Mutating a minibinder against an SRPBCC family protein

The target was an SRPBCC family protein from Gammaproteobacteria, possibly a single domain of it. Its site comprised one face of a helix, with leucines and serines leading to a cluster of arginines, and the largely nonpolar loops alongside.

Target sequence: MAVYTIEIDETFNVPRKKVFALFADHHRFGKMIGAPVKRIKDSDQADPNGAGSVRKVGVGPLSLEETVLEFEPYSLIEYTITSAGPIKNHLGRIHFDDTSDGKTRLRYTISFEDIVPFSGKLIRSSLELGLRRGIRRVPELA

The binder had 65 residues in four helices, with the second and third supplying most of the interface.

Starting binder: KKKFFEDLDEEDEKILEEILKNLKKFIKEIKKKKVDKKKIAMTLLFFMMAFLSPDEAIDAIKKYF

Backbone model:
């Protein structure tokens, strides 16, 4: 059993609130990263995308559910997969910070363990490509 | 259809090569063991979404699954 990680560290000349809004909105996040995403449970917080919200990734029988665990406006989003599937102990964390030169630093980590042999390597590399391609679009989309 | 390849930079091509290597290895390993069909399909969902836009992914899932 192996732990797989993705670590993305990017800086954008875009205000932190705009970068955060792009990642916090479940529909915008899905469109950015190339995944079909729909929120299926609102948070009890003021923002319906906040902690406790649940989103469905995929459609029909080929879907998984992610639950937002932590939601600190403009600074942190943490989420995990809460449905059964080919991986376990999934954790996604997205940090948003101001830089000294007025830009926004995004630090996005994902960790998980595989259940199906070698599925973790395939999932990690696939997610990394999709995330990096999507994140590169932040200046366009924010 | 060509849109995916037009957007690739050098780093993307390295990751794509890694994906293809990992797909080949994954297929080899599931042939060795009985693996639940749904778990295989869910693994391949991640693979498919690396190459498709949200609209294309929805269409593919509806058509083939």
């Amino acid at each position: 059993m192996a732990v797989y990680t993705i670590e993305i560290d990017e800086t954008f000349n875009v205000p932190r609130k705009k970068v955060f809004a792009l990642f916090a909105d479940h529909h915008r996040f899905g469109k950015m990263i190339g995944a079909p995403v729909k929120r299926i449970k609102d948070s009890d917080q003021a923002d319906p995308n906040g902690a406790g919200s649940v989103r469905k990734v995929g459609v029909g029988p080929l879907s998984l559910e992610e639950t937002v665990l932590e939601f600190e406006p403009y600074s942190l989003i943490e989420y995990t997969i809460t449905s059964a599937g080919p991986i376990k102990n999934h954790l996604g964390r997205i940090h948003f910070d101001d830089t000294s030169d007025g830009k926004t630093r995004l630090r996005y980590t994902i960790s998980f363990e595989d259940i199906v042999p070698f599925s973790g390597k395939l999932i990690r590399s696939s997610l990394e490509l999709g995330l990096r391609r999507g994140i590169r679009r932040v200046p366009e989309l924010a | 259809k060509k849109k995916f390849f037009e957007d690739l930079d050098e780093e993307d091509e390295k990751i794509l090569e890694e994906i293809l290597k990992n797909l080949k290895k994954f297929i080899k390993e599931i042939k060795k063991k009985k693996v639940d069909k749904k778990k295989i399909a869910m693994t391949l969902l991640f693979f498919m979404m690396a190459f498709l836009s949200p609209d294309e992914a929805i269409d593919a899932i509806k058509k083939y699954f």

All structures and binding effects here were computed, and none was measured at the bench. Each mutant was compared with the parent sequence, meaning the best design up to that point. Residues belong to the binder unless labelled as the target's.

1. The first mutant combined Glu29 to Ile with Phe46 to Val. Glu29 had rested on target Phe118, and Phe46, in helix 3, against target Leu64, Ile123 and Leu127. What the pair did to predicted binding was reduce it. Ile29 added target Pro117, but Val46 kept only target Ile123, so valine may have been too short for this nonpolar patch.

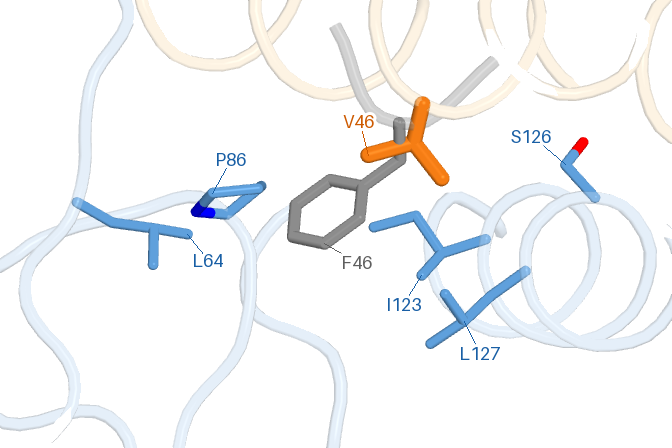
Phe46 to Val near target Leu64, Ile123 and Leu127, with the old side chain gray, the new one orange and target residues blue. Throughout, dashed lines are the polar contacts of just the one model drawn; some don't hold up in repeat predictions, and the text doesn't count them.

2. In helix 2, Ile19 to Thr came with Leu23 to His. Ile19 had lain across target Ser125, Ser126 and Leu129, and Leu23 on target Leu122. With these swapped in, the design ended up a stronger binder in the model and became the parent sequence. His23 kept the leucine contact, while Thr19 hydrogen-bonded to the side chain and backbone of target Ser125. Giving that serine a polar partner plausibly helped.

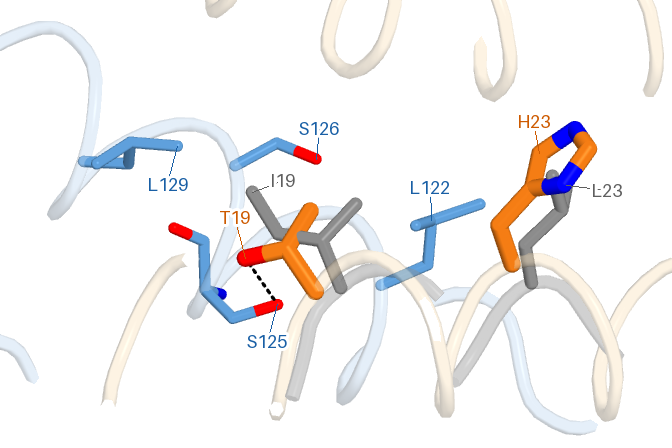
Ile19 to Thr and Leu23 to His, with target Leu122, Ser125, Ser126 and Leu129.

3. Next were Glu18 to Asn and Ala50 to Ser. Glu18 had formed a salt bridge with target Arg124, while Ala50 touched target Ser126 and made a backbone hydrogen bond to target Arg133. The predicted effect on binding was severely detrimental. Ser50 met target Leu129 instead, and both the bridge and the hydrogen bond disappeared; either loss could have contributed.

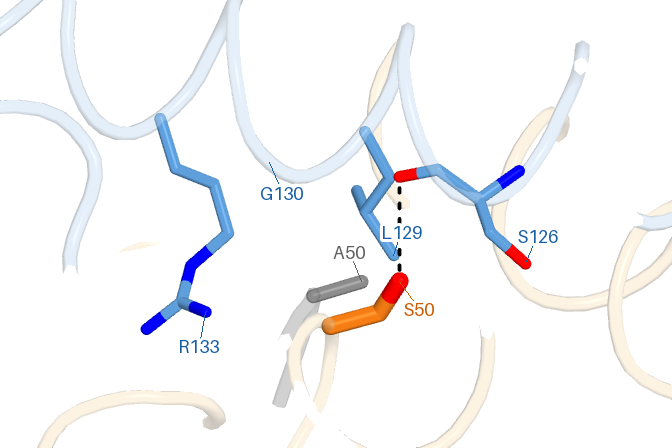
Ala50 to Ser, with target Ser126, Leu129 and Arg133.

4. Ala50 to Gly and Phe51 to Tyr altered that same alanine and its neighbor, which had touched target Leu129. When these were made, predicted binding went down sharply. The binder could not be placed reliably, so new contacts were unknown, though glycine may have destabilized helix 3.

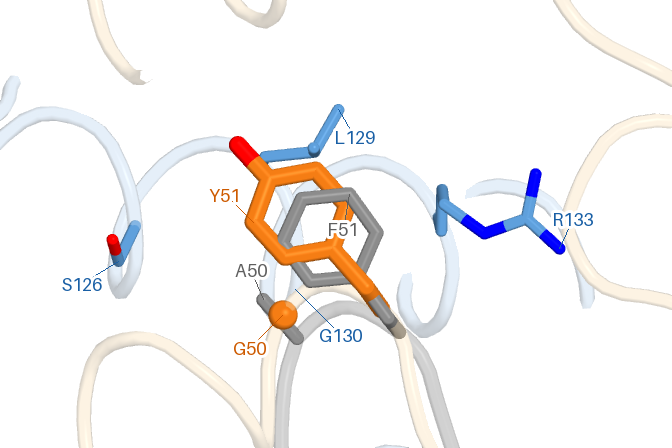
Ala50 to Gly and Phe51 to Tyr, with target Ser126, Leu129, Gly130 and Arg133.

5. Phe5 to Leu accompanied Thr43 to Ser. Phe5 had grazed target Arg133, whereas Thr43 sat among target Ser119, Leu122 and Ile123. This mutant reduced modelled binding. Leu5 found no lasting partner and Ser43 only brushed its surroundings, suggesting that the threonine methyl had filled useful space.

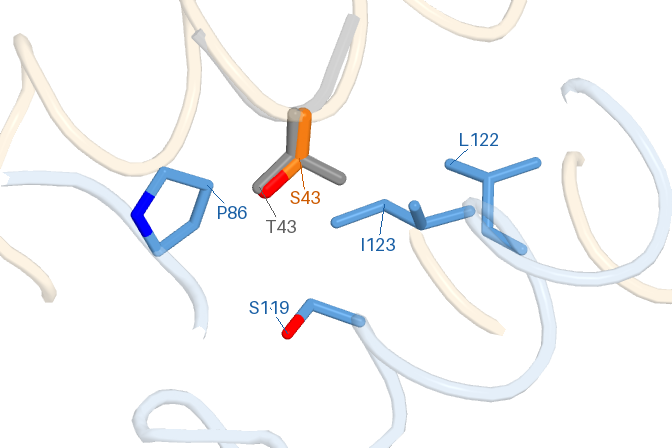
Thr43 to Ser, with target Pro86, Ser119, Leu122 and Ile123.

6. Phe4 to Asp was paired with Asn22 to His. Phe4 had leaned on target Arg133, and Asn22 had hydrogen-bonded to target Ser125 and the backbone of target Lys121. The mutant was predicted to bind much like the parent sequence, which was retained. Asp4 hardly reached the arginine, and His22 lay against target Lys121 and Leu122 without either hydrogen bond. The Glu18 salt bridge also went, so these interactions were perhaps dispensable, or offset by new packing elsewhere.

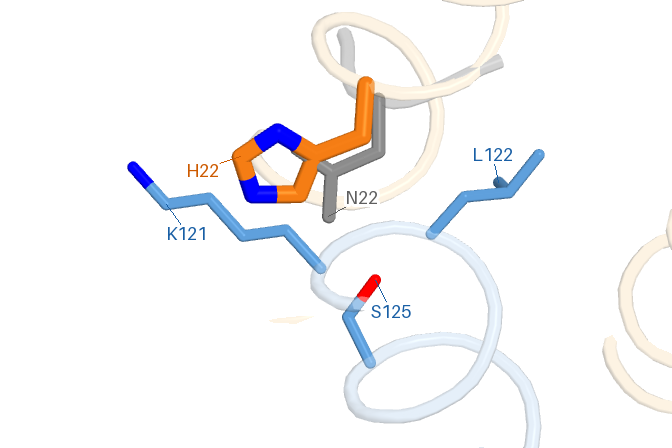
Asn22 to His, with target Lys121, Leu122 and Ser125.

7. Lys39 to Leu and Phe46 to Ile both fell in helix 3. Lys39 had touched target Gly85, Ile115 and Val116, and Phe46 still met target Leu64, Ile123 and Leu127. The computed effect on binding was favorable, and both were carried forward. Leu39 settled against target Gly85, Pro86 and Val116, a nonpolar surface that probably suited it better than lysine. Ile46 held only target Leu127, the contact valine had lost, so an aromatic ring seemed unnecessary.

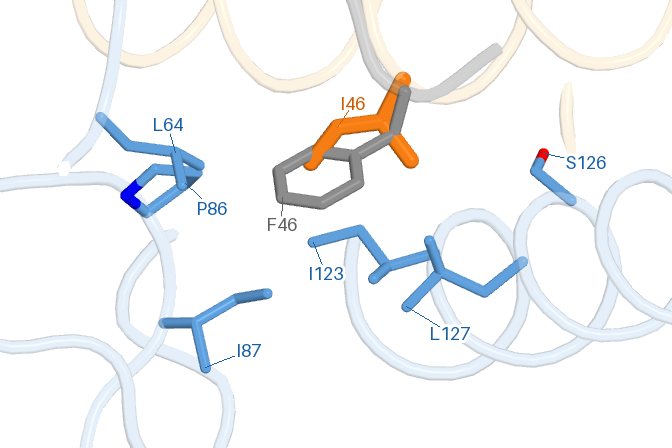
Phe46 to Ile, with target Leu64, Ile123 and Leu127.

8. Glu11 to Tyr came with His23 to Leu. Glu11 had formed a salt bridge with target Arg132, though close to the like charge of target Glu128, and His23 had skimmed target Leu122. With these mutations, expected binding went down. Leu23 packed against that leucine, but Tyr11 had no steady partner and Thr19 lost its bond to the target backbone. The polar losses may have outweighed the packing.

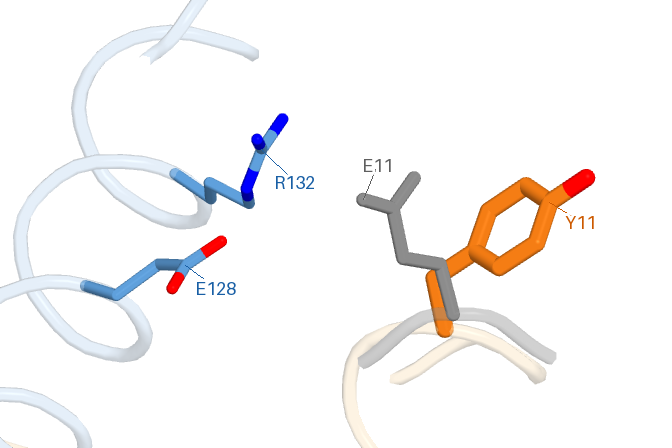
Glu11 to Tyr, with target Glu128 and Arg132.

9. Thr43 to Val was combined with Ala50 to Glu. Thr43 by then rested on target Ile123 alone, and Ala50 on target Ser126 and Leu129. The pair improved predicted binding and entered the parent sequence. Val43 reached target Pro86, Val116, Ser119 and Ile123, while Glu50 hydrogen-bonded to the backbone of target Gly130. Trading a hydroxyl for a methyl likely suited the mostly nonpolar surroundings of position 43.

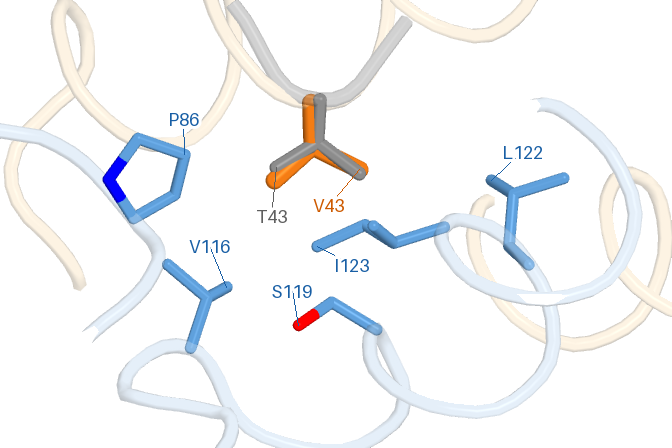
Thr43 to Val, with target Pro86, Val116, Ser119 and Ile123.

10. His23 to Leu was now paired with Ile30 to Val. His23 had contacted target Leu122, and Ile30 had just reached target Val116, Pro117 and Phe118. The design ended up a weaker predicted binder. Leu23 kept its partner and Val30 grazed only target Val116. Thr19 again lost its bond to the target backbone, hinting that histidine helped position it.

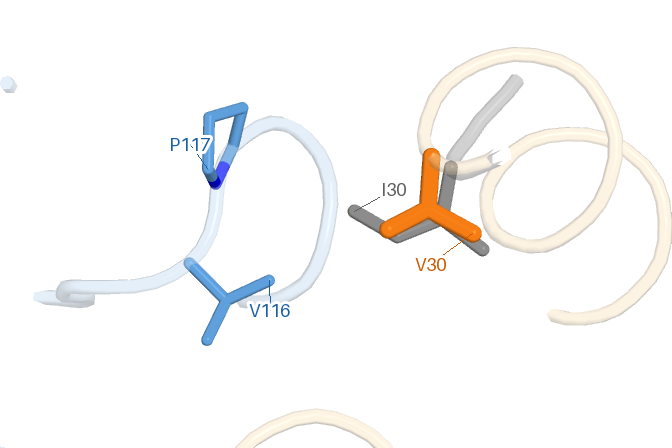
Ile30 to Val, with target Val116 and Pro117.

11. Thr19 to Ile and Glu50 to Ala replaced the residues hydrogen-bonded to target Ser125 and Gly130, respectively. The effect on modelled binding was detrimental. Ile19 spread over target Ser125, Ser126 and Leu129, and Ala50 touched target Ser126. That packing apparently did not repay the lost hydrogen bonds and the Glu11 salt bridge, which also vanished.

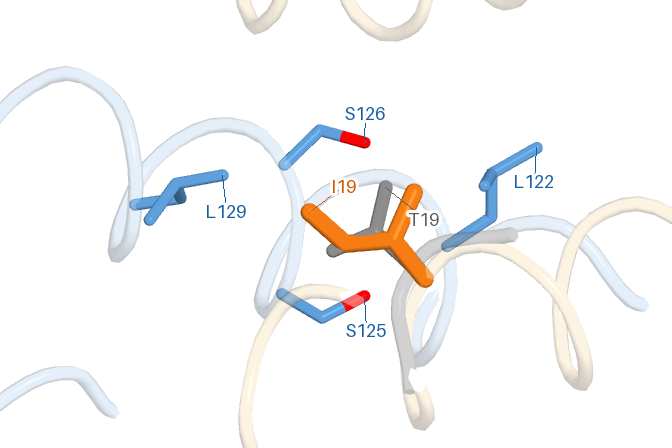
Thr19 to Ile, with target Ser125, Ser126 and Leu129.

12. Glu50 to Lys went with Ile61 to Val. Glu50 had engaged target Ser126 and Gly130, while Ile61, in helix 4, lightly touched target Leu62. Predicted binding stayed about level, and the parent sequence was kept. Val61 made no persistent contact, and Lys50 retained only target Ser126. Neither the negative charge nor the hydrogen bond at position 50 therefore appeared essential.

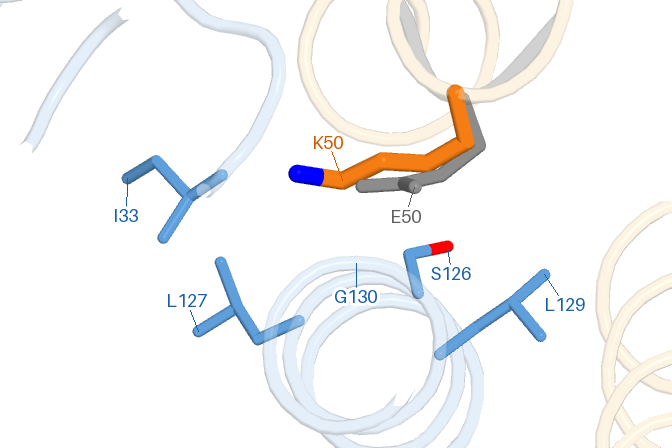
Glu50 to Lys, with target Ser126, Leu129 and Gly130.

13. Asn22 to Tyr and Phe26 to Gln changed successive turns of helix 2. Asn22 had bonded to target Lys121 and Ser125, and Phe26 had nestled among target Val116, Phe118, Ser119 and Leu122. Together they greatly reduced computed binding. No dependable arrangement of the complex emerged. Glutamine probably matched that hydrophobic patch poorly, although the bulky tyrosine could share the blame.

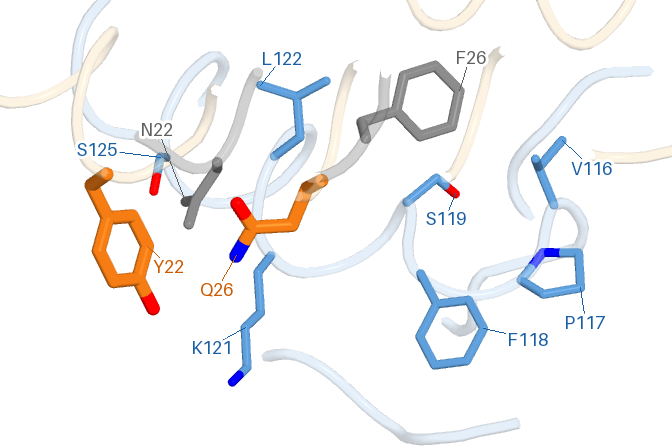
Phe26 to Gln and Asn22 to Tyr, with target Val116, Phe118, Lys121, Leu122 and Ser125.

14. Phe4 to Asn and Phe26 to Gly replaced the rings lying on target Arg133 and the patch around target Phe118. The binder ended up far weaker by prediction, and its position was uncertain. Since position 4 had tolerated aspartate in mutant 6, Gly26 was the likelier cause, offering no side chain and little helix stability.

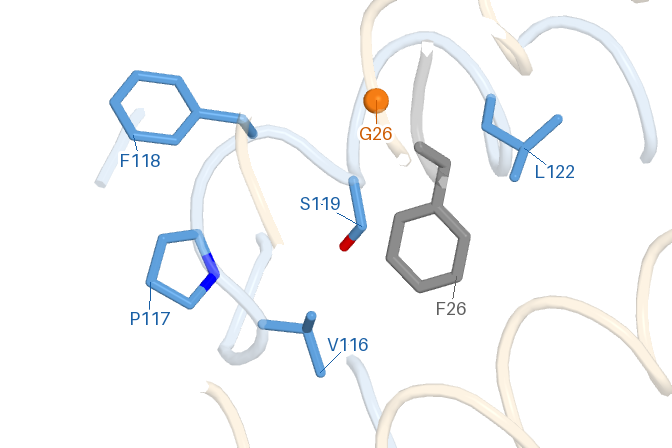
Phe26 to Gly, with target Val116, Phe118, Ser119 and Leu122.

15. Thr19 to Ile was joined by Val43 to Thr. Thr19 had bonded to target Ser125, and Val43 had touched target Pro86, Val116, Ser119 and Ile123. The predicted effect on binding was strongly detrimental. Ile19 packed without hydrogen bonds, and Thr43 kept only target Ile123. The drop exceeded that of mutant 11, which also carried Ile19, pointing to a contribution from Val43.

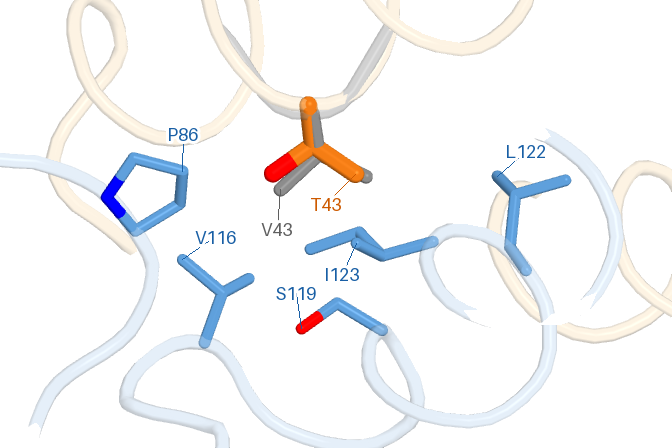
Val43 to Thr, with target Pro86, Val116, Ser119 and Ile123.

16. Leu16 to Trp came with Val35 to Pro. Leu16 had met target Leu129, and Val35, in the loop before helix 3, target Val116 and Pro117. With both in place, modelled binding fell. Trp16 gained no new partner, Pro35 lost target Pro117, and Phe26 slipped off target Phe118. Either the added bulk or a stiffer loop might have shifted helix 2.

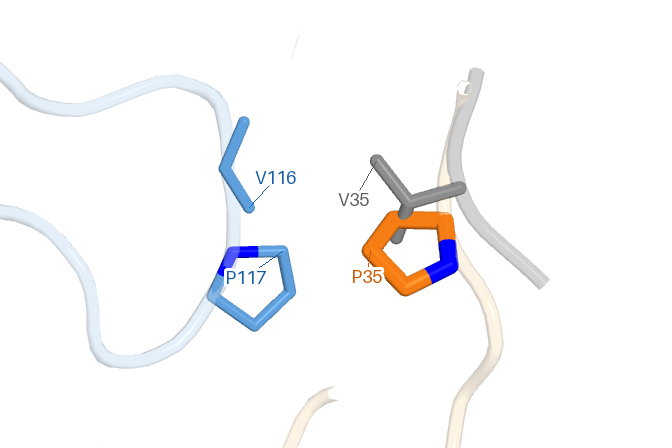
Val35 to Pro, with target Val116 and Pro117.

17. Phe47 to Tyr accompanied Glu50 to Tyr. Phe47 had rested on target Leu122, and Glu50 had engaged target Ser126 and Gly130. This pair lowered expected binding. Tyr47 kept its partner, and Tyr50 covered target Ser126, Leu127 and Gly130 without the hydrogen bond. Lysine had shed that bond at no evident cost, so the contacts did not explain the result.

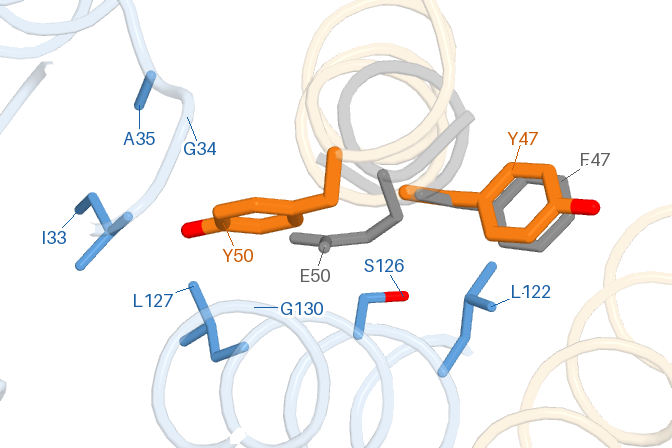
Glu50 to Tyr and Phe47 to Tyr, with target Leu122, Ser126, Leu127 and Gly130.

18. Phe26 to Lys and Phe47 to Thr changed two rings that shared target Leu122, with Phe26 also covering the adjoining target loop. The design came out a much weaker predicted binder. Its placement was too uncertain to assign contacts, but two polar side chains presumably made a poor cover for that nonpolar surface.

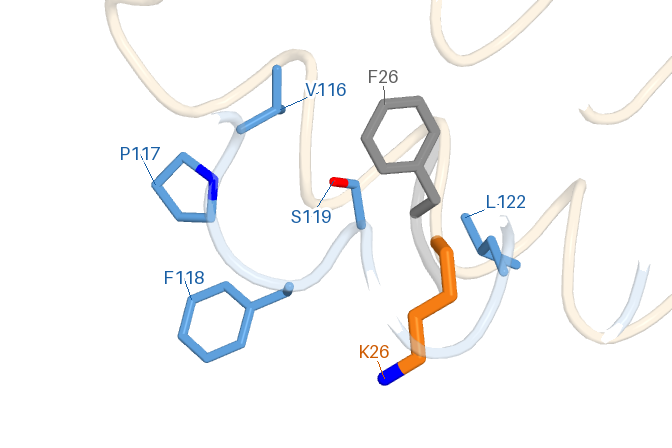
Phe26 to Lys, with target Val116, Phe118, Ser119 and Leu122.

19. Asp9 to Phe was combined with Phe26 to Pro. Asp9, in the first loop, had formed a salt bridge with target Arg136, and Phe26 had occupied the patch between target Val116 and Leu122. The computed effect on binding was highly unfavorable, and the model settled on no reliable complex. Proline likely distorted helix 2 as well as removing the ring, and phenylalanine could not supply the salt bridge.

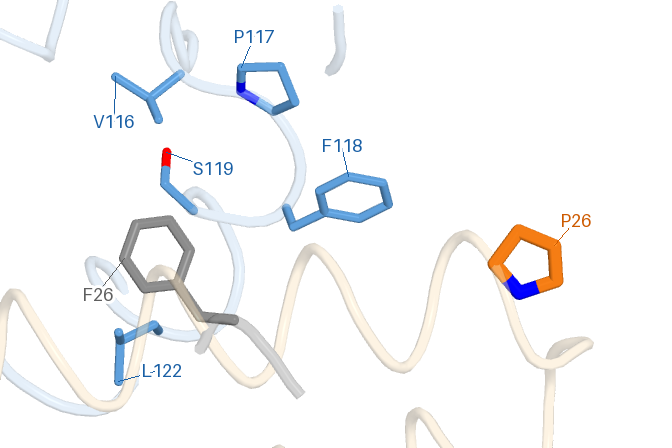
Phe26 to Pro, laid onto the pose of the parent sequence, with target Val116, Phe118, Ser119 and Leu122.

The best design was mutant 9, which had a confidently modelled interface and was predicted to bind far better than the start. It carried Ile19 to Thr, Leu23 to His, Lys39 to Leu, Thr43 to Val, Phe46 to Ile and Ala50 to Glu.

Final binder: KKKFFEDLDEEDEKILEETLKNHKKFIKEIKKKKVDKKLIAMVLLIFMMEFLSPDEAIDAIKKYF

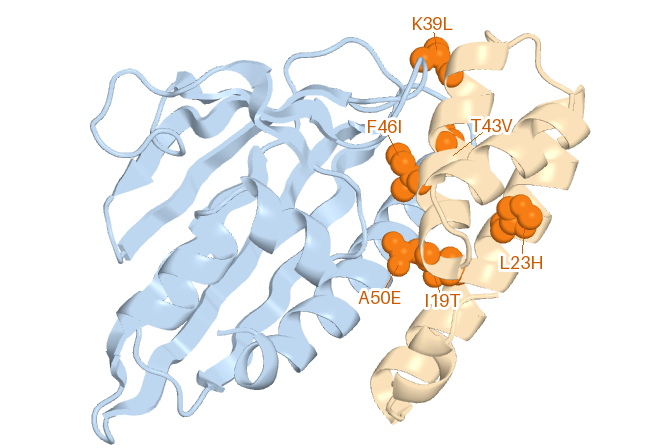
The final complex, with the target pale blue, the binder pale orange and side chains that differ from the start as orange spheres.

Because mutations came in pairs, the preferences of single positions remained inferences. The predictions favored a hydrophobic center: Phe26 against target Val116, Phe118 and Leu122, supported by Phe47, and aliphatic residues at 39, 43 and 46 facing target Pro86, Ile123 and Leu127. Alongside it they favored a small hydrogen-bonding residue at 19 for target Ser125, with histidine at 23. The best design also kept acidic residues at 9, 11, 12 and 18 opposite the target's arginines, while position 50 accepted either glutamate or lysine. The predictions disfavored every mutant that replaced Phe26, and also those that put a hydroxyl side chain at 43, shortened 46 to valine, returned 19 or 23 to an aliphatic residue, or placed serine, glycine or tyrosine at 50.